The target is the endoribonuclease YbeY from Fastidiosibacteraceae: MLEIDINNPNALYLPAEDKLNTWAEHTLKFLNKAQAIISIEVVNADEMQHYNNNYRAKDKPTNILSFPFEAPPGLPKDNETEHFLGDLIICPEVLQKEAKEQHKLLDAHWCHILIHGILHLVGYDHIDEEDALEMESIEIALLAELGIDNPYVEK

The starting design is a 71-residue minibinder: NEEMTKEERPENGESERLRQMLRKLLEEAEERLKRLKEEGEEGNKEKIKETKELIELIKKLLKRRPKAKGN

Folding the sequences together gives this model.
Amino acid sequence: MLEIDINNPNALYLPAEDKLNTWAEHTLKFLNKAQAIISIEVVNADEMQHYNNNYRAKDKPTNILSFPFEAPPGLPKDNETEHFLGDLIICPEVLQKEAKEQHKLLDAHWCHILIHGILHLVGYDHIDEEDALEMESIEIALLAELGIDNPYVEK
Amino acid sequence: NEEMTKEERPENGESERLRQMLRKLLEEAEERLKRLKEEGEEGNKEKIKETKELIELIKKLLKRRPKAKGN
């Protein structure tokens, strides 16, 4: 069972919640996660710039930040923290700009970025080329199963 | 005029949800520790030790600075 806790105090654009749930459940099924809790914070560009600078020393907005959580061994296994994957901070303004510039449907781009964020929460990364190719292959496969074109093809 | 430092801003990134989970777990652990001591410290020595270790772990988690991954 997946739980997505969405905080969108400024009512910024989101795809329908049932779409977000479907995309996340699809990703978690691939990851073999029977239970998961994910928190999503929806922010404007100025707020994202602040977070990206504060946590990554990059003084500009970005599309998504992922804050993975892994319960350390001493926490009880029958507790919600065992299933908490972490937090995503998402900036719809950046996603909209990227989708326009890249000639992508907005919800298709959202789906890709959500999958990307969830893969980060469970430990995938793209620091080197081999890890990046592995992560991208998974994203491509998951998106294809959802009827979405490969996002890594240049247009 | 009172300026908030960046350290005093709400922690929108590392969620209030996780902090709420951890605070609830801390409260439960502290109540469990109290009950174990009332039942008998010698008979519960190992459980008391484990519960104290859990309490310290939770307090460390509540004070940590989360690490972010970007695109």

The site on YbeY includes a strand surface bearing acidic Glu3, Asp5 and Asp87, an aromatic patch of Tyr51, Tyr55 and Phe67, and a largely nonpolar loop from Phe69 to Pro76. The binder meets it with two helices and the loops at either end, its tail reaching the target's His120 and His126. All structures and binding effects described here are computed, not measured.

S15L+K69W greatly reduces predicted binding relative to the starting design. The binder's Ser15 normally hydrogen-bonds to the target's Asp87, while its Lys69 forms a salt bridge with Asp125. Neither new side chain can make those bonds, but the mutant has no reliable pose from which to apportion blame.

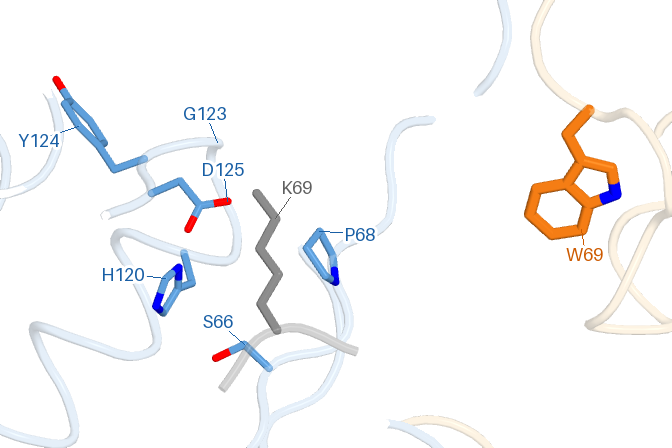
K69W, laid onto the earlier pose, near target Ser66, Pro68, His120 and Asp125, with the old side chain gray, the new one orange and target residues blue. Dashes in these pictures mark polar contacts in a single prediction; some don't hold up in repeat predictions, and the text doesn't count them.

With P10I+E14Q, predicted binding is essentially unchanged. The binder's Pro10 only grazes the target's Tyr51, whereas Ile10 lies against His50, Tyr51 and Asn54 and makes backbone hydrogen bonds. Binder position 14 stays at the fringe of the target's Asp87. Extra contacts need not bring a gain.

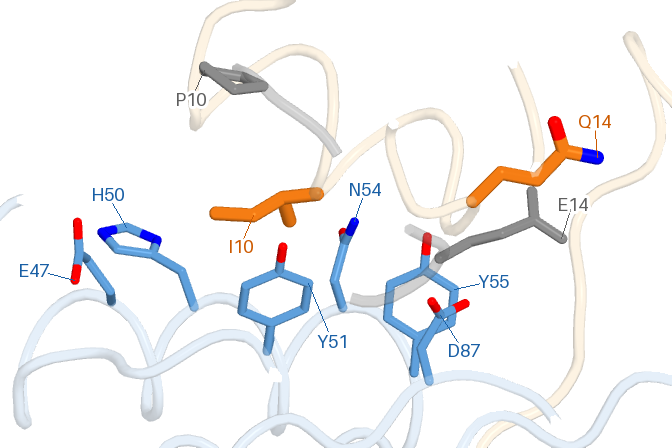
P10I+E14Q, with the old binder laid onto the new pose, near target His50, Tyr51, Asn54, Tyr55 and Asp87.

P10E+L61F lowers predicted binding sharply. Glu10 makes no lasting contact. In the binder's second helix, Leu61 rests on the target's Pro72 and Leu75; Phe61 trades Leu75 for Phe69, and nearby helix contacts rearrange or disappear. The larger ring may disturb how the helices sit, though Glu10 could contribute.

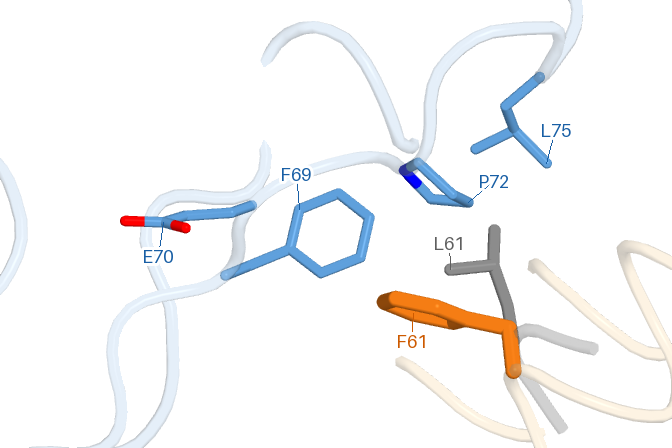
L61F beside target Phe69, Pro72 and Leu75.

Predicted binding holds about level with R64K+K67R. Both mutations keep a positive charge in the binder's tail, at positions that scarcely reach the target's Ser66 to Phe69 stretch. The starting design remains the best design so far.

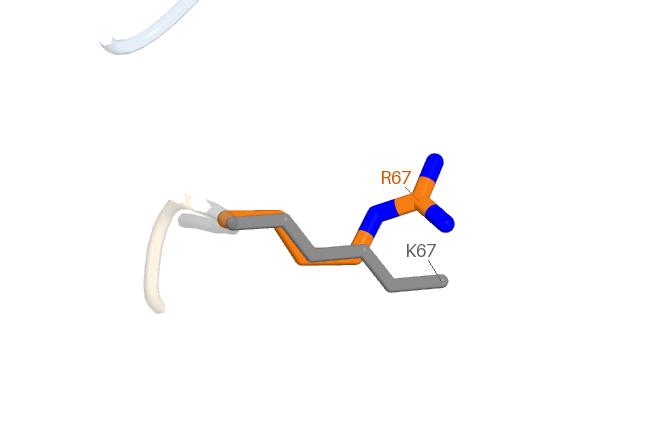
K67R, with no target residue close enough to be drawn.

R9A+L25F reduces predicted binding. Binder position 9 has no stable contact either way. In the first helix, Leu25 touches the target's Pro76 and Asn79; Phe25 spreads across Leu75, Pro76, Asp78 and Thr81. Meanwhile the binder's Met21 loses the target's Ile37 and Phe84, suggesting that the ring gains surface at its neighbor's expense.

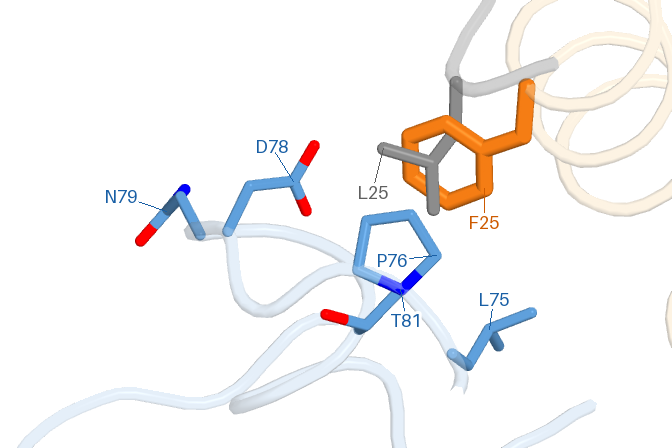
L25F among target Leu75, Pro76, Asp78, Asn79 and Thr81.

For G13K+K69M, predicted binding is greatly reduced. The binder's Gly13 sits just off the target's Tyr51, Phe67 and Ile89, a nonpolar setting that may suit lysine poorly. Met69 keeps a flexible chain but lacks the charge that pairs with the target's Asp125. No dependable pose emerges to distinguish these explanations.

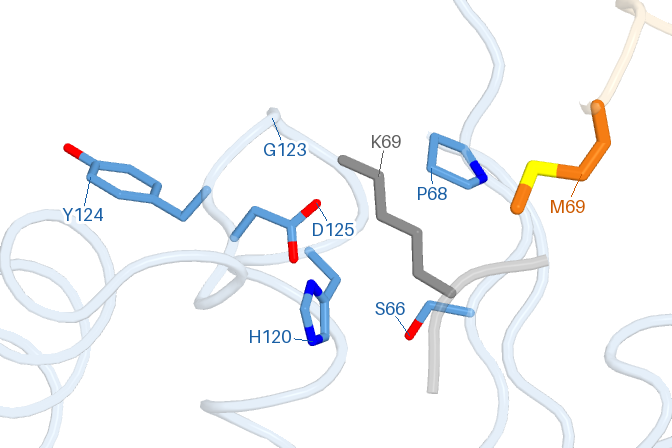
K69M, laid onto the earlier pose, near target Ser66, Pro68, His120 and Asp125.

L25F+R64E also brings a large drop in predicted binding, and the pose is uncertain. Phenylalanine again replaces the leucine facing the target's Pro76. The binder's Arg64 only brushes the target's Phe69, so its contacts do not explain the deeper loss, although reversing its charge may be unfavorable near an acidic surface.

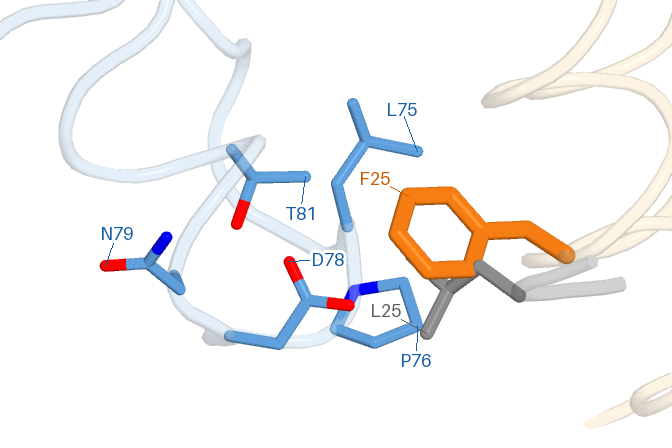
L25F near target Leu75, Pro76, Asp78 and Thr81.

K67Y+K69Y leaves predicted binding much reduced. The binder adopts a different pose, in which Tyr67 takes over Lys69's backbone bond to the target's Ser66 and its place against Pro68 and His120. Tyr69 moves on to the target's Asn63, His112, Ile113 and His116. The tail has slipped in register, apparently to a poorer fit.

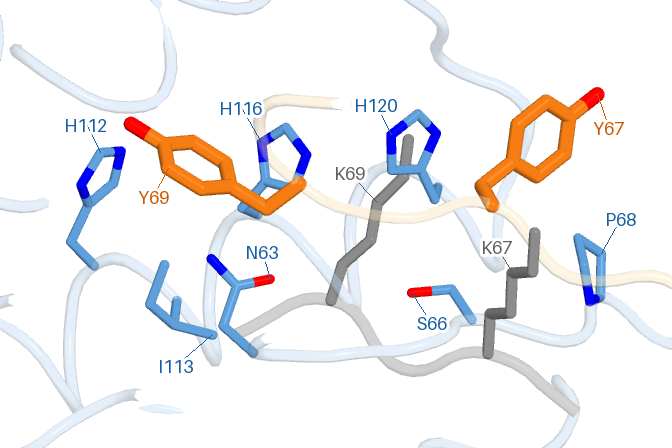
K67Y+K69Y, with the old binder laid onto the new pose, near target Asn63, Ser66, Pro68, His116 and His120.

P66R+K69Y improves predicted binding. The binder's Pro66 simply lies against the target's Tyr55 and Phe67. Arg66 keeps the Phe67 contact, donates hydrogen bonds to the backbone of Phe67 and Pro68, and forms a salt bridge with Asp87. Tyr69 gives up the target's Asp125, but this time holds the Ser66 backbone bond and stays on Pro68. Arginine's polar bonds plausibly help, though neither mutation is tested alone. Both are carried forward in the best design so far.

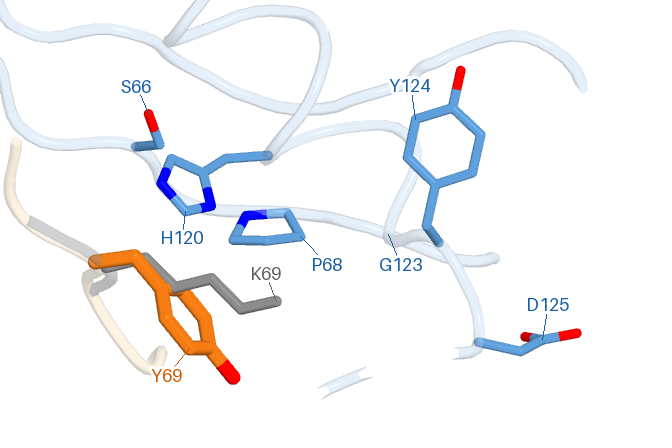
K69Y beside target Ser66, Pro68, His120 and Asp125.

Adding E11N+G13W improves predicted binding again. In this background the binder's Gly13 offers just a backbone bond to the target's Tyr55. Trp13 keeps it, hydrogen-bonds to Tyr51, and fits against Glu41, Tyr51, Tyr55, Phe67, Asp87 and Ile89. A broad ring with a hydrogen-bond donor seems well matched to this aromatic surface with polar edges. Asn11 retains Glu11's backbone bond to the target's Tyr55, while the bond to Asn54 passes to the binder's Pro10. Both mutations join the best design so far.

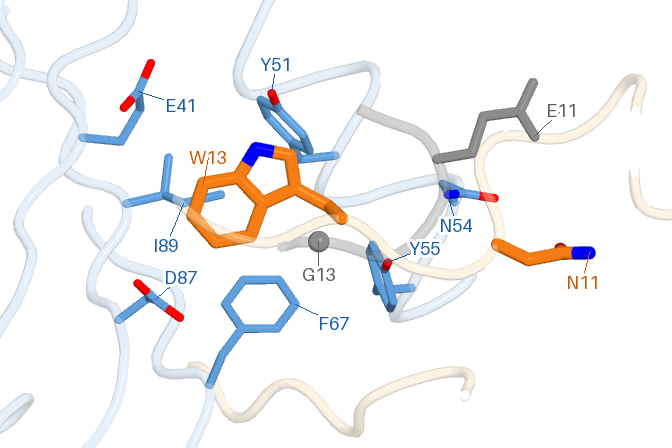
E11N+G13W among target Glu41, Tyr51, Asn54, Tyr55, Phe67, Asp87 and Ile89.

Predicted binding falls steeply with P10I+W13Q. Of tryptophan's partners on the target, Gln13 keeps only Glu41. Ile10 shifts from the target's Asn54 toward His50 and Tyr51, and the binder's Asn11 loses its bond to Tyr55. Since Ile10 was tolerated earlier, the missing ring is the likelier cause.

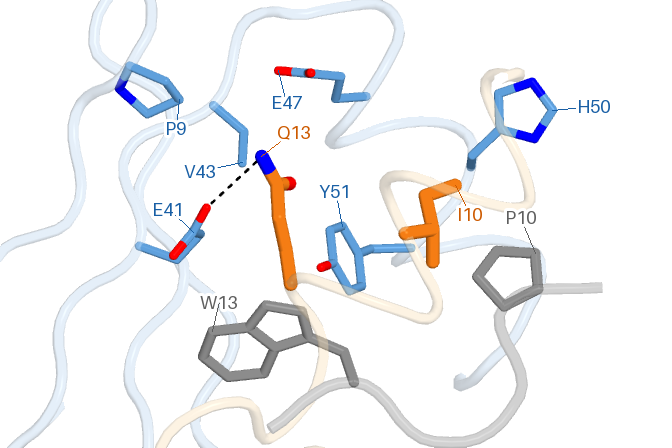
P10I+W13Q, with the old binder laid onto the new pose, near target Glu41, His50 and Tyr51.

K67Q+A68S greatly reduces predicted binding. Binder position 67 stays peripheral. Ala68 nestles against the target's Tyr55 and Phe67, whereas Ser68 keeps only Phe67, and the binder's Trp13 loses its Glu41 contact and Tyr51 hydrogen bond. A hydroxyl may fit poorly against those rings and unsettle the patch that both binder loops share.

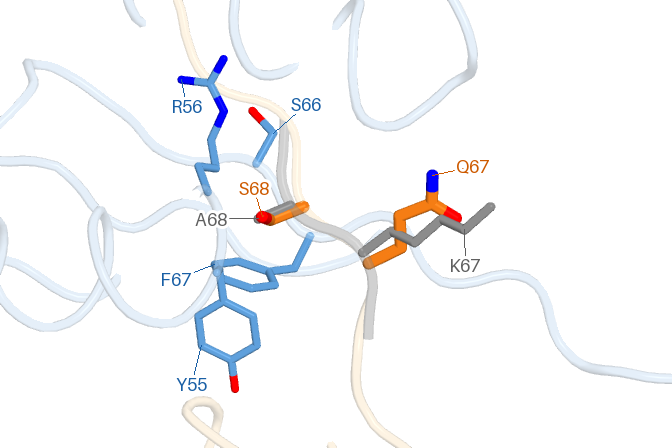
K67Q+A68S near target Tyr55, Arg56, Ser66 and Phe67.

L18V+R65W produces a large reduction in predicted binding. Val18 retains leucine's contacts with the target's Phe69 and Phe84. The binder's Arg65, however, bonds to the backbone of the target's Asn54 and lies along Tyr55, and Trp65 leaves both for Phe69. The pose shifts, and binder positions 10 and 11 lose their backbone bonds. Arginine may therefore help hold this region together.

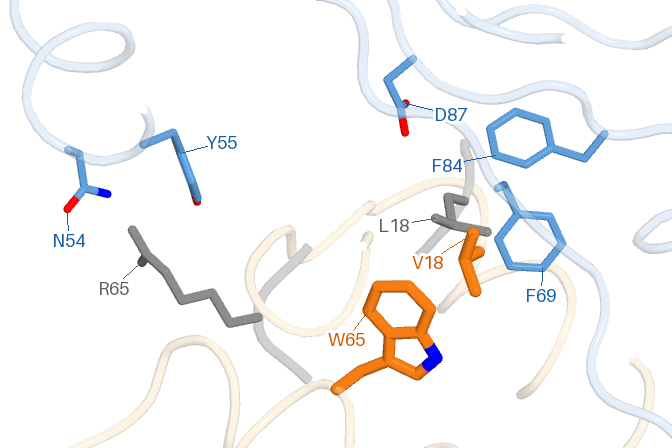
L18V+R65W near target Asn54, Tyr55, Phe69 and Phe84.

With E14M+K24R, predicted binding is improved. Neither original residue has a stable target contact. Arg24, in the binder's first helix, now forms a salt bridge with the target's Glu80. Met14 only skims Asp87, but removes a negative charge near it, and the binder's Ser15 gains a backbone bond to that aspartate. Both mutations plausibly suit the acidic surface, and the pair enters the best design so far.

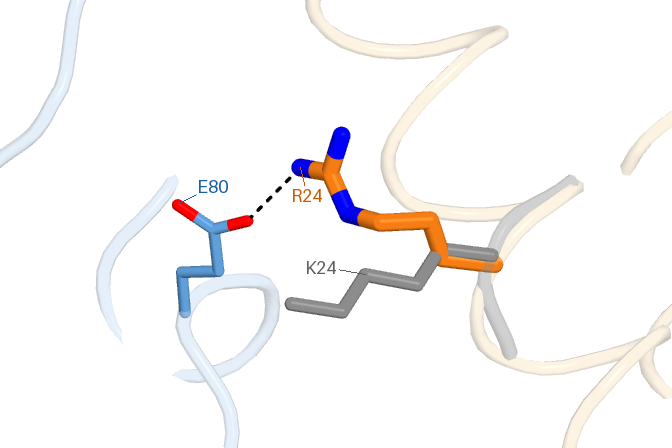
K24R beside target Glu80.

W13G+Y69K, which restores two starting residues, reduces predicted binding. Lys69 recovers its salt bridge with the target's Asp125, but Gly13 keeps only the backbone bond to Tyr55. The regained ion pair apparently cannot pay for the lost aromatic packing.

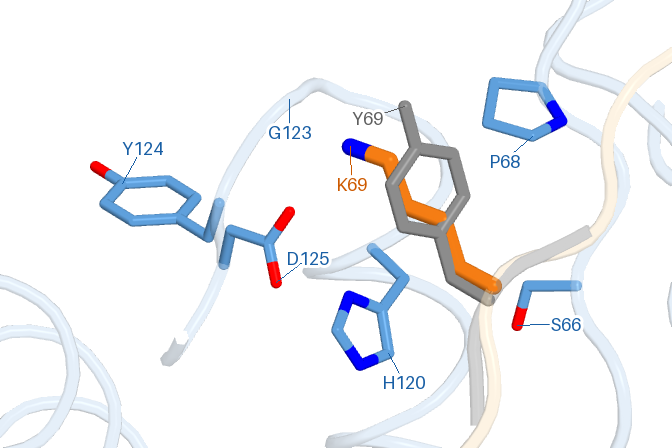
Y69K near target Ser66, Pro68, His120 and Asp125.

R17E+L54R leaves predicted binding about the same. Glu17 gives up arginine's salt bridges with the target's Glu3, Asp5 and Glu80, and puts a like charge near Asp5. Arg54 trades leucine's contact with the target's Leu75 for a backbone bond to Gly74, while the binder's Arg24 gains a salt bridge with Asp78. Gains may offset losses, but the contacts do not clearly explain this tolerance. Neither mutation is kept.

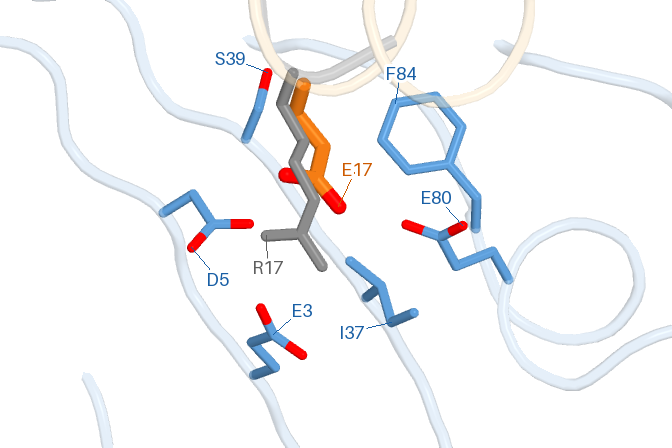
R17E near target Glu3, Asp5 and Glu80.

Predicted binding is greatly reduced by W13D+Y69I. Ile69 preserves tyrosine's contacts with the target's Ser66, Pro68 and His120. Asp13 hardly reaches Tyr55, leaving the aromatic patch unfilled, and brings a negative charge toward the target's Glu41 and Asp87. Position 13 is thus the more likely source of the loss.

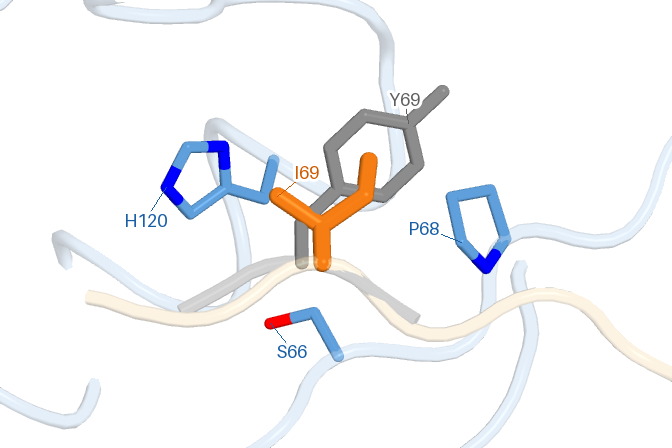
Y69I beside target Ser66, Pro68 and His120.

The best design overall carries E11N+G13W+E14M+K24R+P66R+K69Y. Its predicted binding is greatly improved over the start, and its interface is modelled with confidence.

Its sequence is: NEEMTKEERPNNWMSERLRQMLRRLLEEAEERLKRLKEEGEEGNKEKIKETKELIELIKKLLKRRRKAYGN

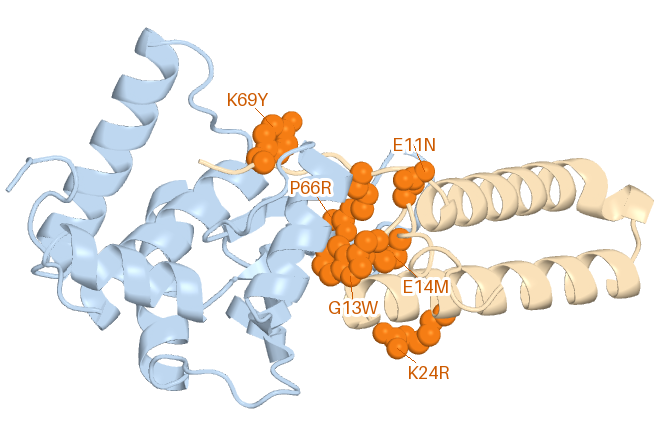
The final complex, with the target pale blue, the binder pale orange and side chains that differ from the start shown as orange spheres.

Against this target, the predictions favor a large aromatic at binder position 13, filling the patch around the target's Tyr51, Tyr55 and Phe67. Returning to glycine, or substituting glutamine or aspartate, accompanies a loss. On the same patch they favor a small nonpolar Ala68 and an Arg65 that bonds to the target's Asn54 backbone. Because every mutation is tested in a pair, these assignments remain inferences.

The predictions also favor binder arginines at 24 and 66, facing the target's Glu80 and Asp87, with Ser15 hydrogen-bonding to Asp87. Not every salt bridge is essential: Arg17 can be lost alongside L54R, and the improved designs do without Lys69. Position 69 keeps its backbone bond to the target's Ser66 with lysine, tyrosine or isoleucine, although no side chain there is shown to be superior on its own.

Along the helices, the modelled interface rests on aliphatic side chains, with Leu18 and Met21 on the target's Phe84, and Leu25, Leu57 and Leu61 on the loop around Leu75. The predictions argue against enlarging positions 25 or 61 to phenylalanine, and against tail aromatics at 65 or 67, which accompany a displaced pose.